# Fitting a minibinder to ribosomal protein uS8

The surface we looked at was a patch of strands and loops, where aromatic and aliphatic side chains lay among several lysines. It belonged to the small ribosomal subunit protein uS8 of Ureaplasma parvum serovar 3, and a 76-residue minibinder covered it, mainly with its second and fourth helices. Nothing was measured in a lab: the structures were predicted, and each effect was judged from the computed interface.

The target sequence: MYLDPIAELITKINNGRKAHKAEVSFATSKLKTAILELLVKEGYIKSYDIRPTENNKSETVVKLKYKNQTTSSINGFKQISKPGLRIYSTHLNLPKVLNGLGIAIITTSKGVMSDKQARKENVGGEVIAYVW

The starting binder: GEEEIRRRREALFRIMMALAERDGYDLGDLRIFIRINVAVMSAREIRGMARELGKRRPEEMTLEDLLDLVMYVSDQ

Here is the predicted structure of the unmutated complex.
């Protein structure tokens, strides 16, 4: 059981892609689902499915995406905000990952979005992770 | 100690910024990304980076190579 659900998501995706797994799974949460929606939209994973499990809980299964070579579609996925050290940015100071070749995942009052969308929406928030 | 880690963190930041400038990145957009990336690294990760960079020629690396090294050190 992970005490930090975002660390769980990131660690399982990183371990899975390095081992060339087709899928990884973890317990469902609304925040995890919002992050996965962004990852699908940006082309970093193929898809995800949510299935019910025991005791009114759910499991999320993520289908990892690979290029035709031995290369994952994700080159790096790094947690930024952690319990004990939260990182916030205003809309004026949002990080731009590798000049736009990657994204920063931001939780905002308008939802979970990329740094590009957050700038467009003129919102700031908590910097959850970098993916590239 | 703490002063050593501070110095090494500053050095890593400067190396990343120098590679970004050399490789033609827009530094205005990239500075915040690099600052945050370095700021969130633990003392163990900072020491690991110093050790691994000592085995290499940083001038021959790209910024992306250095980010890959950060991920490698984090996994150790």
């Amino acid at each position: 059981m992970y005490l930090d659900p975002i660390a769980e998501l990131i660690t399982k995706i990183n371990n899975g892609r390095k081992a060339h797994k087709a899928e990884v799974s973890f317990a469902t949460s609304k925040l995890k689902t919002a992050i996965l929606e962004l990852l699908v939209k940006e082309g970093y994973i193929k898809s995800y499915d949510i299935r019910p499990t025991e005791n009114n809980k759910s499991e999320t299964v993520v289908k990892l995406k690979y290029k035709n070579q031995t290369t994952s579609s994700i080159n790096g996925f790094k947690q930024i905000s952690k319990p004990g050290l939260r990182i916030y940015s205003t809309h004026l100071n949002l990080p731009k990952v590798l000049n736009g070749l990657g994204i920063a995942i931001i939780t905002t009052s308008k939802g979970v979005m990329s740094d590009k969308q957050a700038r467009k929406e003129n919102v700031g928030g908590e910097v959850i992770a970098y993916v590239w | 100690g703490e002063e050593e880690i501070r110095r090494r963190r500053e050095a890593l930041f400067r190396i990343m910024m120098a590679l970004a400038e050399r490789d033609g990145y827009d530094l205005g957009d990239l500075r915040i990304f690099i600052r945050i990336n370095v700021a969130v690294m633990s003392a163990r990760e900072i020491r690991g980076m110093a050790r691994e960079l000592g085995k290499r020629r940083p001038e021959e690396m790209t910024l992306e190579d250095l980010l890959d090294l950060v991920m490698y050190v984090s996994d150790q």

Each candidate was made by substitution in the best binder so far, which I'll call the template. The starting binder was the first template.

## 1. V to A at position 40

If the binder was changed from V to A at position 40, it was predicted to bind far less strongly. The valine, on helix 2, had rested against target I80 and I87, and with alanine the binder could not be placed reliably. This template may have depended on that hydrophobic contact, so the loss of two methyl groups could have mattered. The valine stayed.

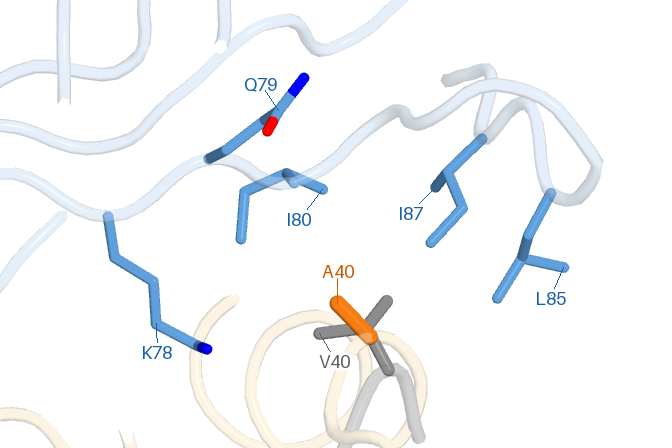
V to A at binder position 40 near target I80 and I87, with the old side chain gray, the new one orange and target residues blue. Throughout, dashed lines are the polar contacts of just the one model drawn; the description keeps to bonds found in a majority of the models.

## 2. M to W at position 41, D to E at position 75

Here M to W at position 41 and D to E at position 75 were examined. Predicted binding was greatly diminished. Binder M41 had only grazed target K78, while D75 formed a salt bridge with target K18. No dependable arrangement emerged, so I couldn't separate the bulkier ring from the longer acid, and both were dropped.

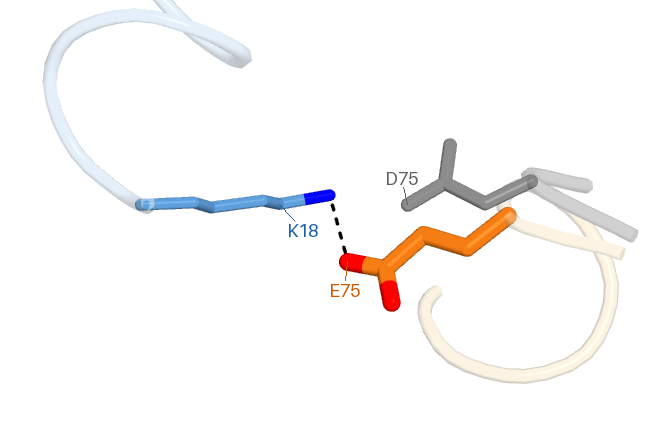
D to E at binder position 75, beside target K18.

## 3. L to S at position 30

With L to S at position 30, affinity was expected to fall sharply. The leucine had lain against target L98, and the serine candidate had no convincing position on the target. In this template, a small polar side chain perhaps left too little hydrophobic support for helix 2. The template was unchanged.

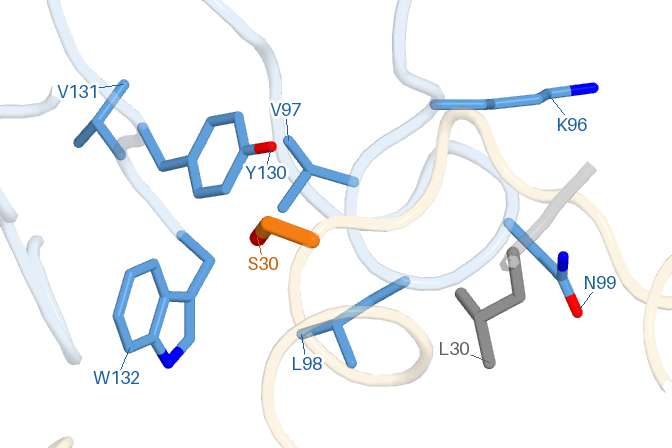
L to S at binder position 30, laid onto the template's pose near target L98 and N99.

## 4. S to Y at position 74

If the binder took S to Y at position 74, it was modelled as binding much more weakly. The serine, on helix 4, had made no consistent target contact, and the candidate's placement was uncertain, so contacts didn't explain the loss. A large ring may have been hard to accommodate there. Serine was retained.

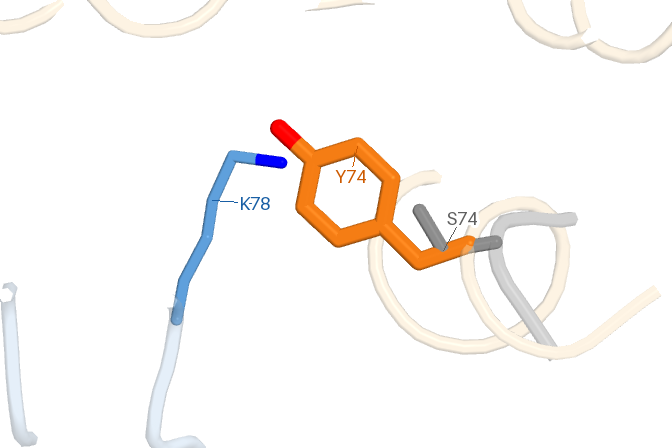
S to Y at binder position 74, laid onto the template's pose beside target K78.

## 5. D to R at position 26, L to R at position 63

Next we examined D to R at position 26 with L to R at position 63. Computed binding dropped steeply, and the pair was set aside. Binder D26 had shared a backbone hydrogen bond with target N99, and L63 had leaned on target L98. No trustworthy complex was obtained. Extra positive charge near a lysine-rich surface was one possible cause, and lost hydrophobic packing another.

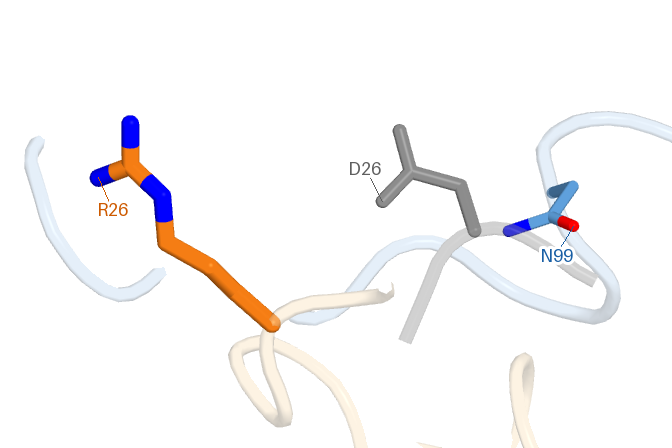
D to R at binder position 26, laid onto the template's pose beside target N99.

## 6. E to L at position 64

In the case of E to L at position 64, predicted affinity increased. Both side chains touched target L98 from helix 4, so the partner stayed the same while the chemistry changed. A carboxylate is costly to shield from water, and leucine probably made a better neighbor for that nonpolar residue. This candidate became the template.

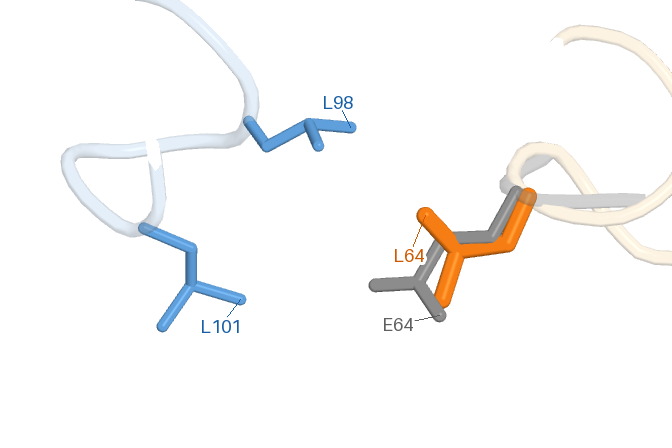
E to L at binder position 64, with target L98 and L101.

## 7. I to V at position 36, N to D at position 37

If the new template received I to V at position 36 and N to D at position 37, it was expected to bind far less strongly. Binder I36 had nestled among target I80, I87, P95 and Y130, with N37 against target K78 and Y130. The candidate found no clear seat. Shortening the hydrophobic side chain or partly burying a charge could have been responsible, and neither substitution was kept.

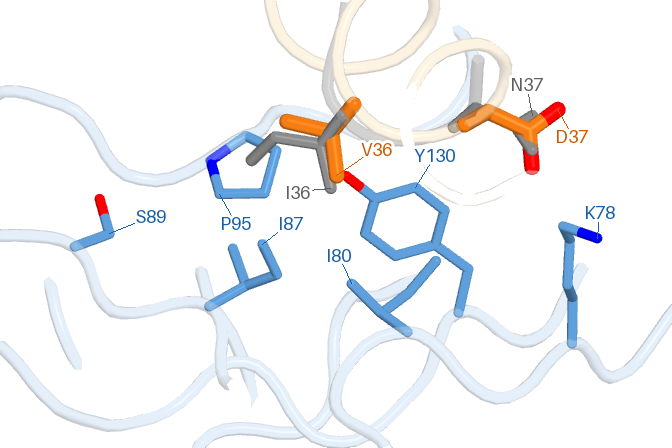
I to V at binder position 36 and N to D at position 37, among target K78, I80, I87, P95 and Y130.

## 8. L to V at position 67

Here we considered L to V at position 67. Modelled binding was much reduced. Leucine had spanned target L98 and W132, whereas valine reached only W132. Elsewhere, binder Y25 lost target L98 and binder N37 lost target Y130. I inferred that leucine's reach helped seat the wider interface, although valine's poorer fit to a helix might also have contributed. The leucine remained.

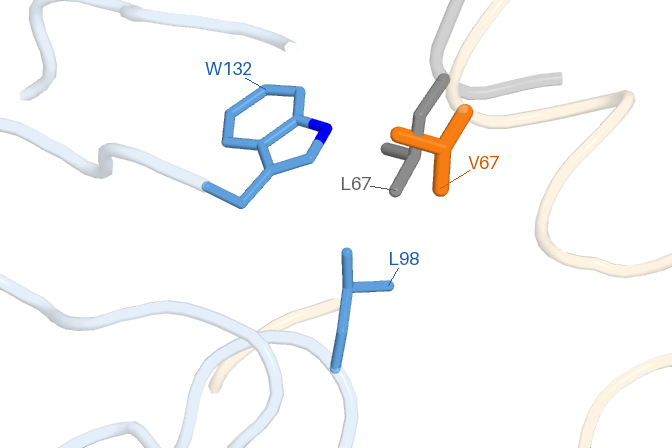
L to V at binder position 67, with target L98 and W132.

## 9. D to S at position 29, A to G at position 39, L to Y at position 63

Given D to S at position 29, A to G at position 39 and L to Y at position 63, computed affinity decreased greatly. In the template, D29 met target K96 through packing and a backbone hydrogen bond, and formed a salt bridge with target R119. Binder A39 skimmed target L85, and L63 touched target L98. Without a reliable structure, the lost charge, flexible glycine and larger ring all remained suspects. None went forward.

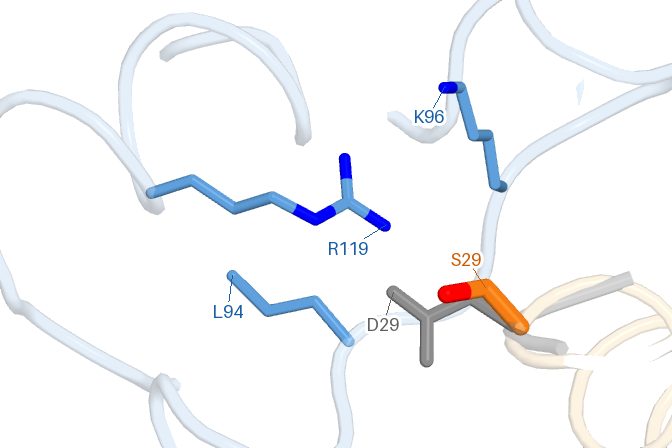
D to S at binder position 29, laid onto the template's pose near target K96 and R119.

## 10. N to L at position 37, V to A at position 40

If the binder carried N to L at position 37 and V to A at position 40, it was predicted to bind more strongly. L37 kept target Y130 but let go of K78, while A40 kept target I80, lost I87 and gained a backbone hydrogen bond to target K82. Binder E45 now formed a salt bridge with target K78, binder V70 touched that same lysine, and binder M71 reached target G76.

Remember that this alanine had fared very poorly in the starting binder. With leucines at 37 and 64, the helices apparently settled differently, making a small residue acceptable. This became the template.

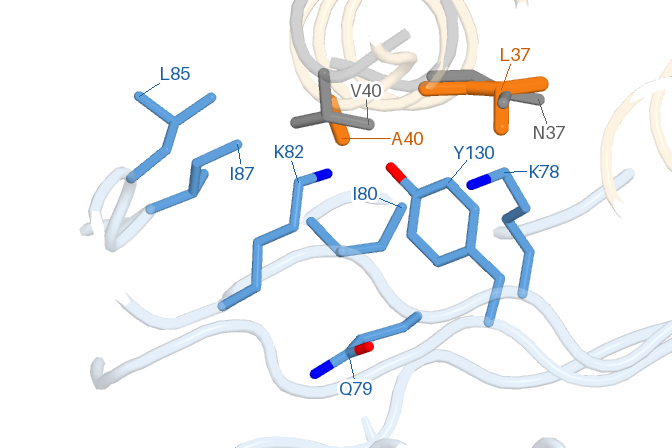
N to L at binder position 37 and V to A at position 40, near target K78, I80, K82 and Y130.

## 11. D to Y at position 26, M to K at position 71, S to W at position 74

Here D to Y at position 26, M to K at position 71 and S to W at position 74 were examined. Predicted binding was severely weakened, and the template stood. Binder D26 had a backbone hydrogen bond to target N99, M71 lay across target G76, F77, K78 and W132, and S74 by now touched target K78. The new complex was too uncertain to read. Lysine in methionine's snug site looked unfavorable, as did another large ring at 74, but neither was isolated.

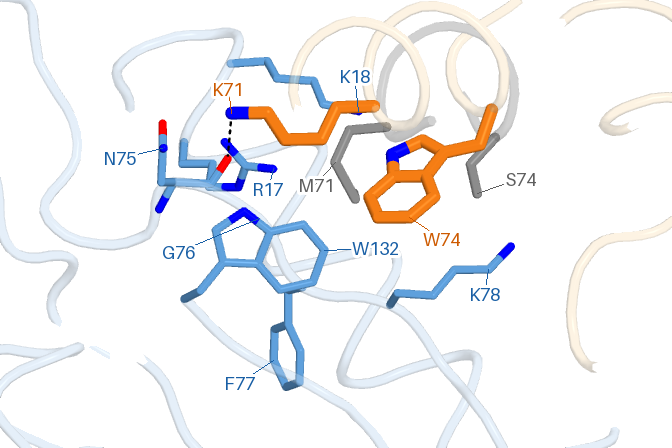
M to K at binder position 71 and S to W at position 74, near target G76, F77, K78 and W132.

## 12. F to Q at position 33, A to L at position 40, D to A at position 75

With F to Q at position 33, A to L at position 40 and D to A at position 75, expected affinity fell a long way. Binder F33 had covered target V97, L98 and Y130, A40 had sat by target I80 and K82, and D75 had paired with target K18. No credible placement survived. A polar amide on the hydrophobic patch or crowding at 40 might have explained it. The candidate was discarded.

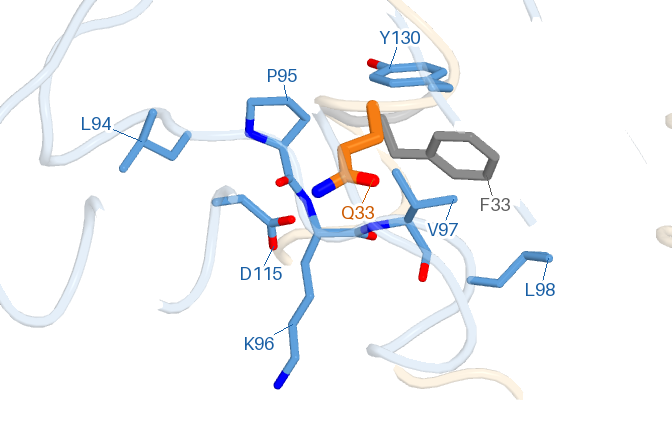
F to Q at binder position 33, laid onto the template's pose near target V97, L98 and Y130.

## 13. F to I at position 33, L to F at position 37, A to K at position 39

If the template took F to I at position 33, L to F at position 37 and A to K at position 39, it was computed to bind far more weakly. I33 held on to target Y130 but traded V97 and L98 for L94. F37 added target K78 and W132, and K39, like alanine, only brushed target L85.

Binder Y25 gained target L101, but binder D29 lost its packing and salt bridge with target K96, and binder I32 lost target N93. Helix 2 seemed to have shifted at a cost the new contacts didn't repay, and the template was kept.

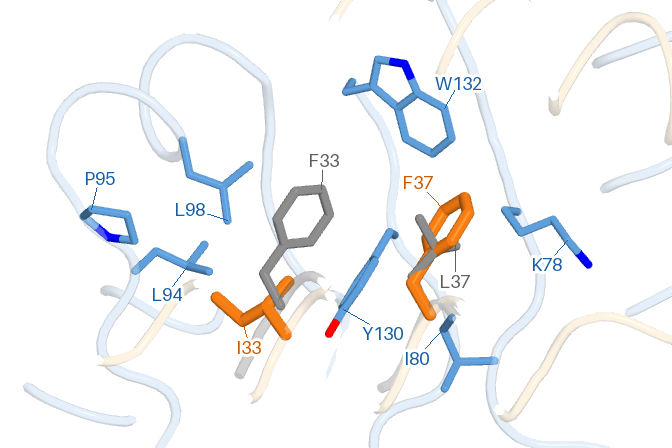
F to I at binder position 33 and L to F at position 37, among target K78, L94, L98, Y130 and W132.

## 14. L to A at position 19, L to S at position 30, F to M at position 33

We then examined L to A at position 19, L to S at position 30 and F to M at position 33. Predicted binding was enhanced, and all three entered the template. Position 19 had no lasting target contact either way, and S30 gave up leucine's contacts with target L98 and N99. M33 exchanged target L98 for K96, keeping V97, Y130 and the backbone hydrogen bond to Y130.

Binder L63 picked up target L98, while binder D29 lost its salt bridge to target K96, and binder L37 and S74 lost packing against target Y130 and K78, respectively. Flexible methionine may have eased the fit, but the contacts didn't clearly explain the gain. Notice that serine at 30, so damaging in the starting binder, was tolerated in this company.

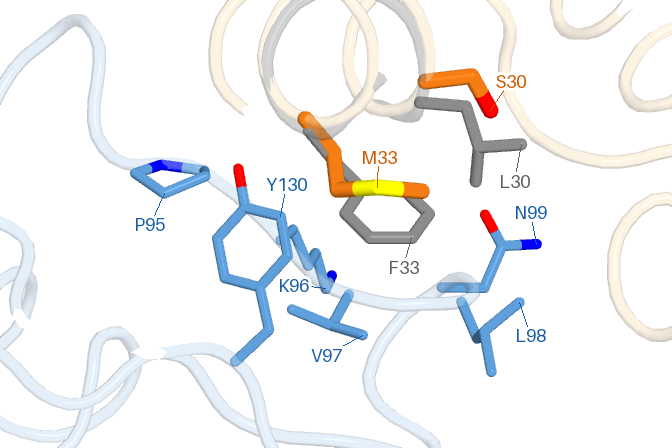
F to M at binder position 33 and L to S at position 30, near target K96, V97, L98 and Y130.

## 15. D to Y at position 26, S to E at position 74

In the event of D to Y at position 26 and S to E at position 74, modelled affinity stayed about the same. Y26 preserved the backbone hydrogen bond to target N99, which apparently didn't require aspartate. E74 turned a glancing contact with target K78 into a salt bridge, but such pairs often earn little when water competes for them. The template stayed as it was.

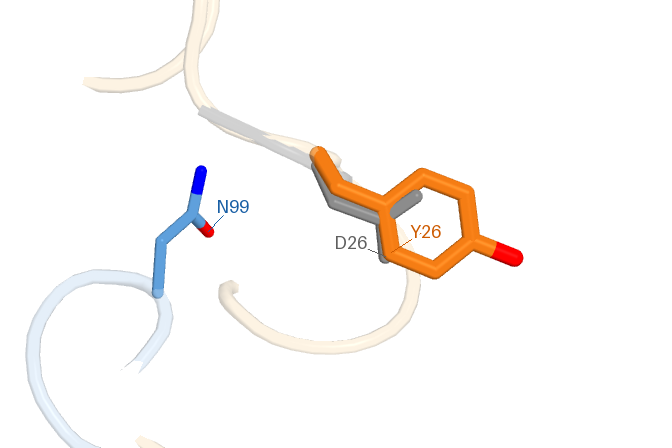
D to Y at binder position 26, beside target N99.

## 16. L to E at position 37, A to N at position 39, L to W at position 64

If the binder received L to E at position 37, A to N at position 39 and L to W at position 64, it was expected to bind much less strongly. L37 had rested on target K78, while A39 was only just in reach of target L85, and L64 of target L98 and W132. The candidate's position was unresolved, and it was dropped. An acid at 37 had again accompanied a large loss, though tryptophan's bulk could equally have mattered.

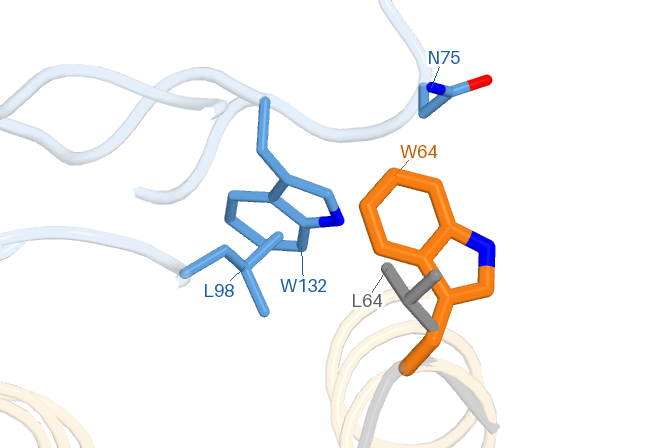
L to W at binder position 64, laid onto the template's pose near target L98 and W132.

## 17. Y to F at position 25, D to I at position 75

Here Y to F at position 25 and D to I at position 75 were examined. Computed binding was essentially unaffected, so the template was retained. F25 touched target L98 and N99 as tyrosine had, suggesting that the ring sufficed. I75 replaced the salt bridge to target K18 with packing against target N14 and K18, perhaps an even exchange.

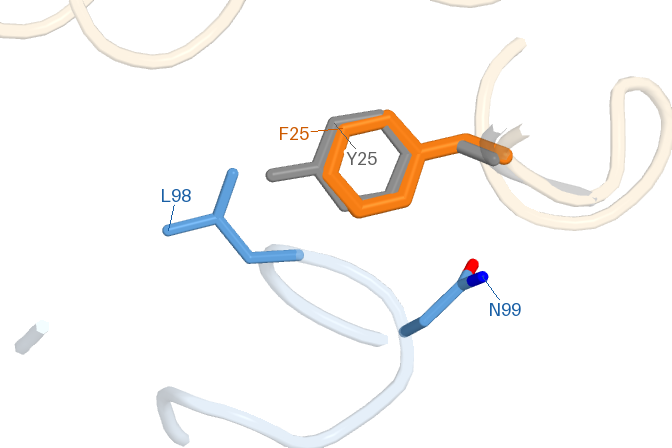
Y to F at binder position 25, with target L98 and N99.

## 18. D to H at position 29, A to K at position 40, L to P at position 67

Given D to H at position 29, A to K at position 40 and L to P at position 67, predicted affinity plunged. Binder D29 had contacted target K96, A40 had met target I80 and K82, and L67 had bridged target L98 and W132. No secure binding mode was found. Proline probably disrupted helix 4, and a lysine beside target K82 may have added repulsion. None was adopted.

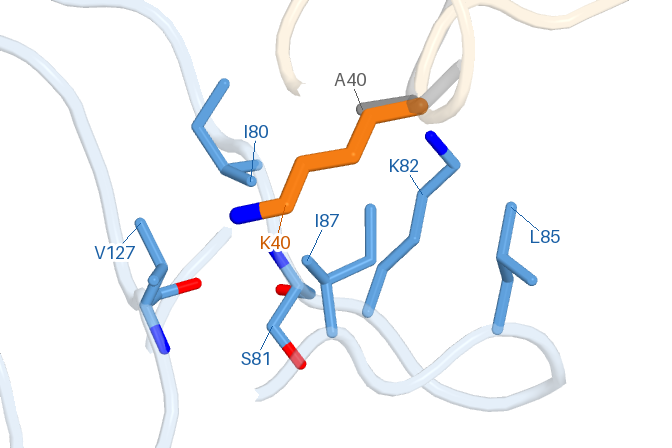
A to K at binder position 40, laid onto the template's pose near target I80, K82 and I87.

## What the target asked of a binder

The best design was candidate 14, predicted to bind far better than the start. It carried L to A at position 19, L to S at 30, F to M at 33, N to L at 37, V to A at 40 and E to L at 64.

Its sequence: GEEEIRRRREALFRIMMAAAERDGYDLGDSRIMIRILVAAMSAREIRGMARELGKRRPEEMTLLDLLDLVMYVSDQ

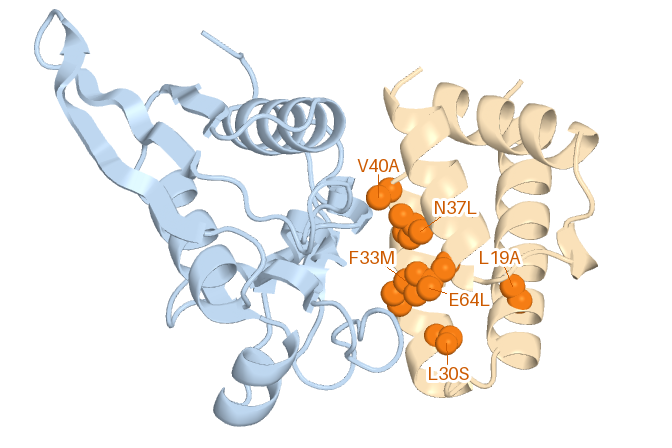
The whole final complex, with the target pale blue, the binder pale orange and side chains that differ from the start as orange spheres.

The predictions favored two largely hydrophobic helical faces. On binder helix 2, I32, M33 and I36 covered the target's loop around P95 and its Y130, while leucine at 37 paired with alanine at 40 suited the stretch from target K78 to K82. On helix 4, they favored leucines at 63, 64 and 67 around target L98, with L67 long enough to reach both it and target W132, and retained methionine at 71 against target G76 to K78 and W132.

Around the rim, the favored design had an aromatic ring at binder position 25, a backbone hydrogen bond from 26, and acids at 45 and 75 facing target lysines, though the acid at 75 appeared replaceable. The predictions argued against valine at 67 and large rings at 74 and, less certainly because substitutions came together, against proline at 67, glutamine at 33, acids at 37 and positive charge at 40, 63 or 71. Small side chains at 30 and 40 were favored only alongside other changes, so each had to be judged with its neighbors.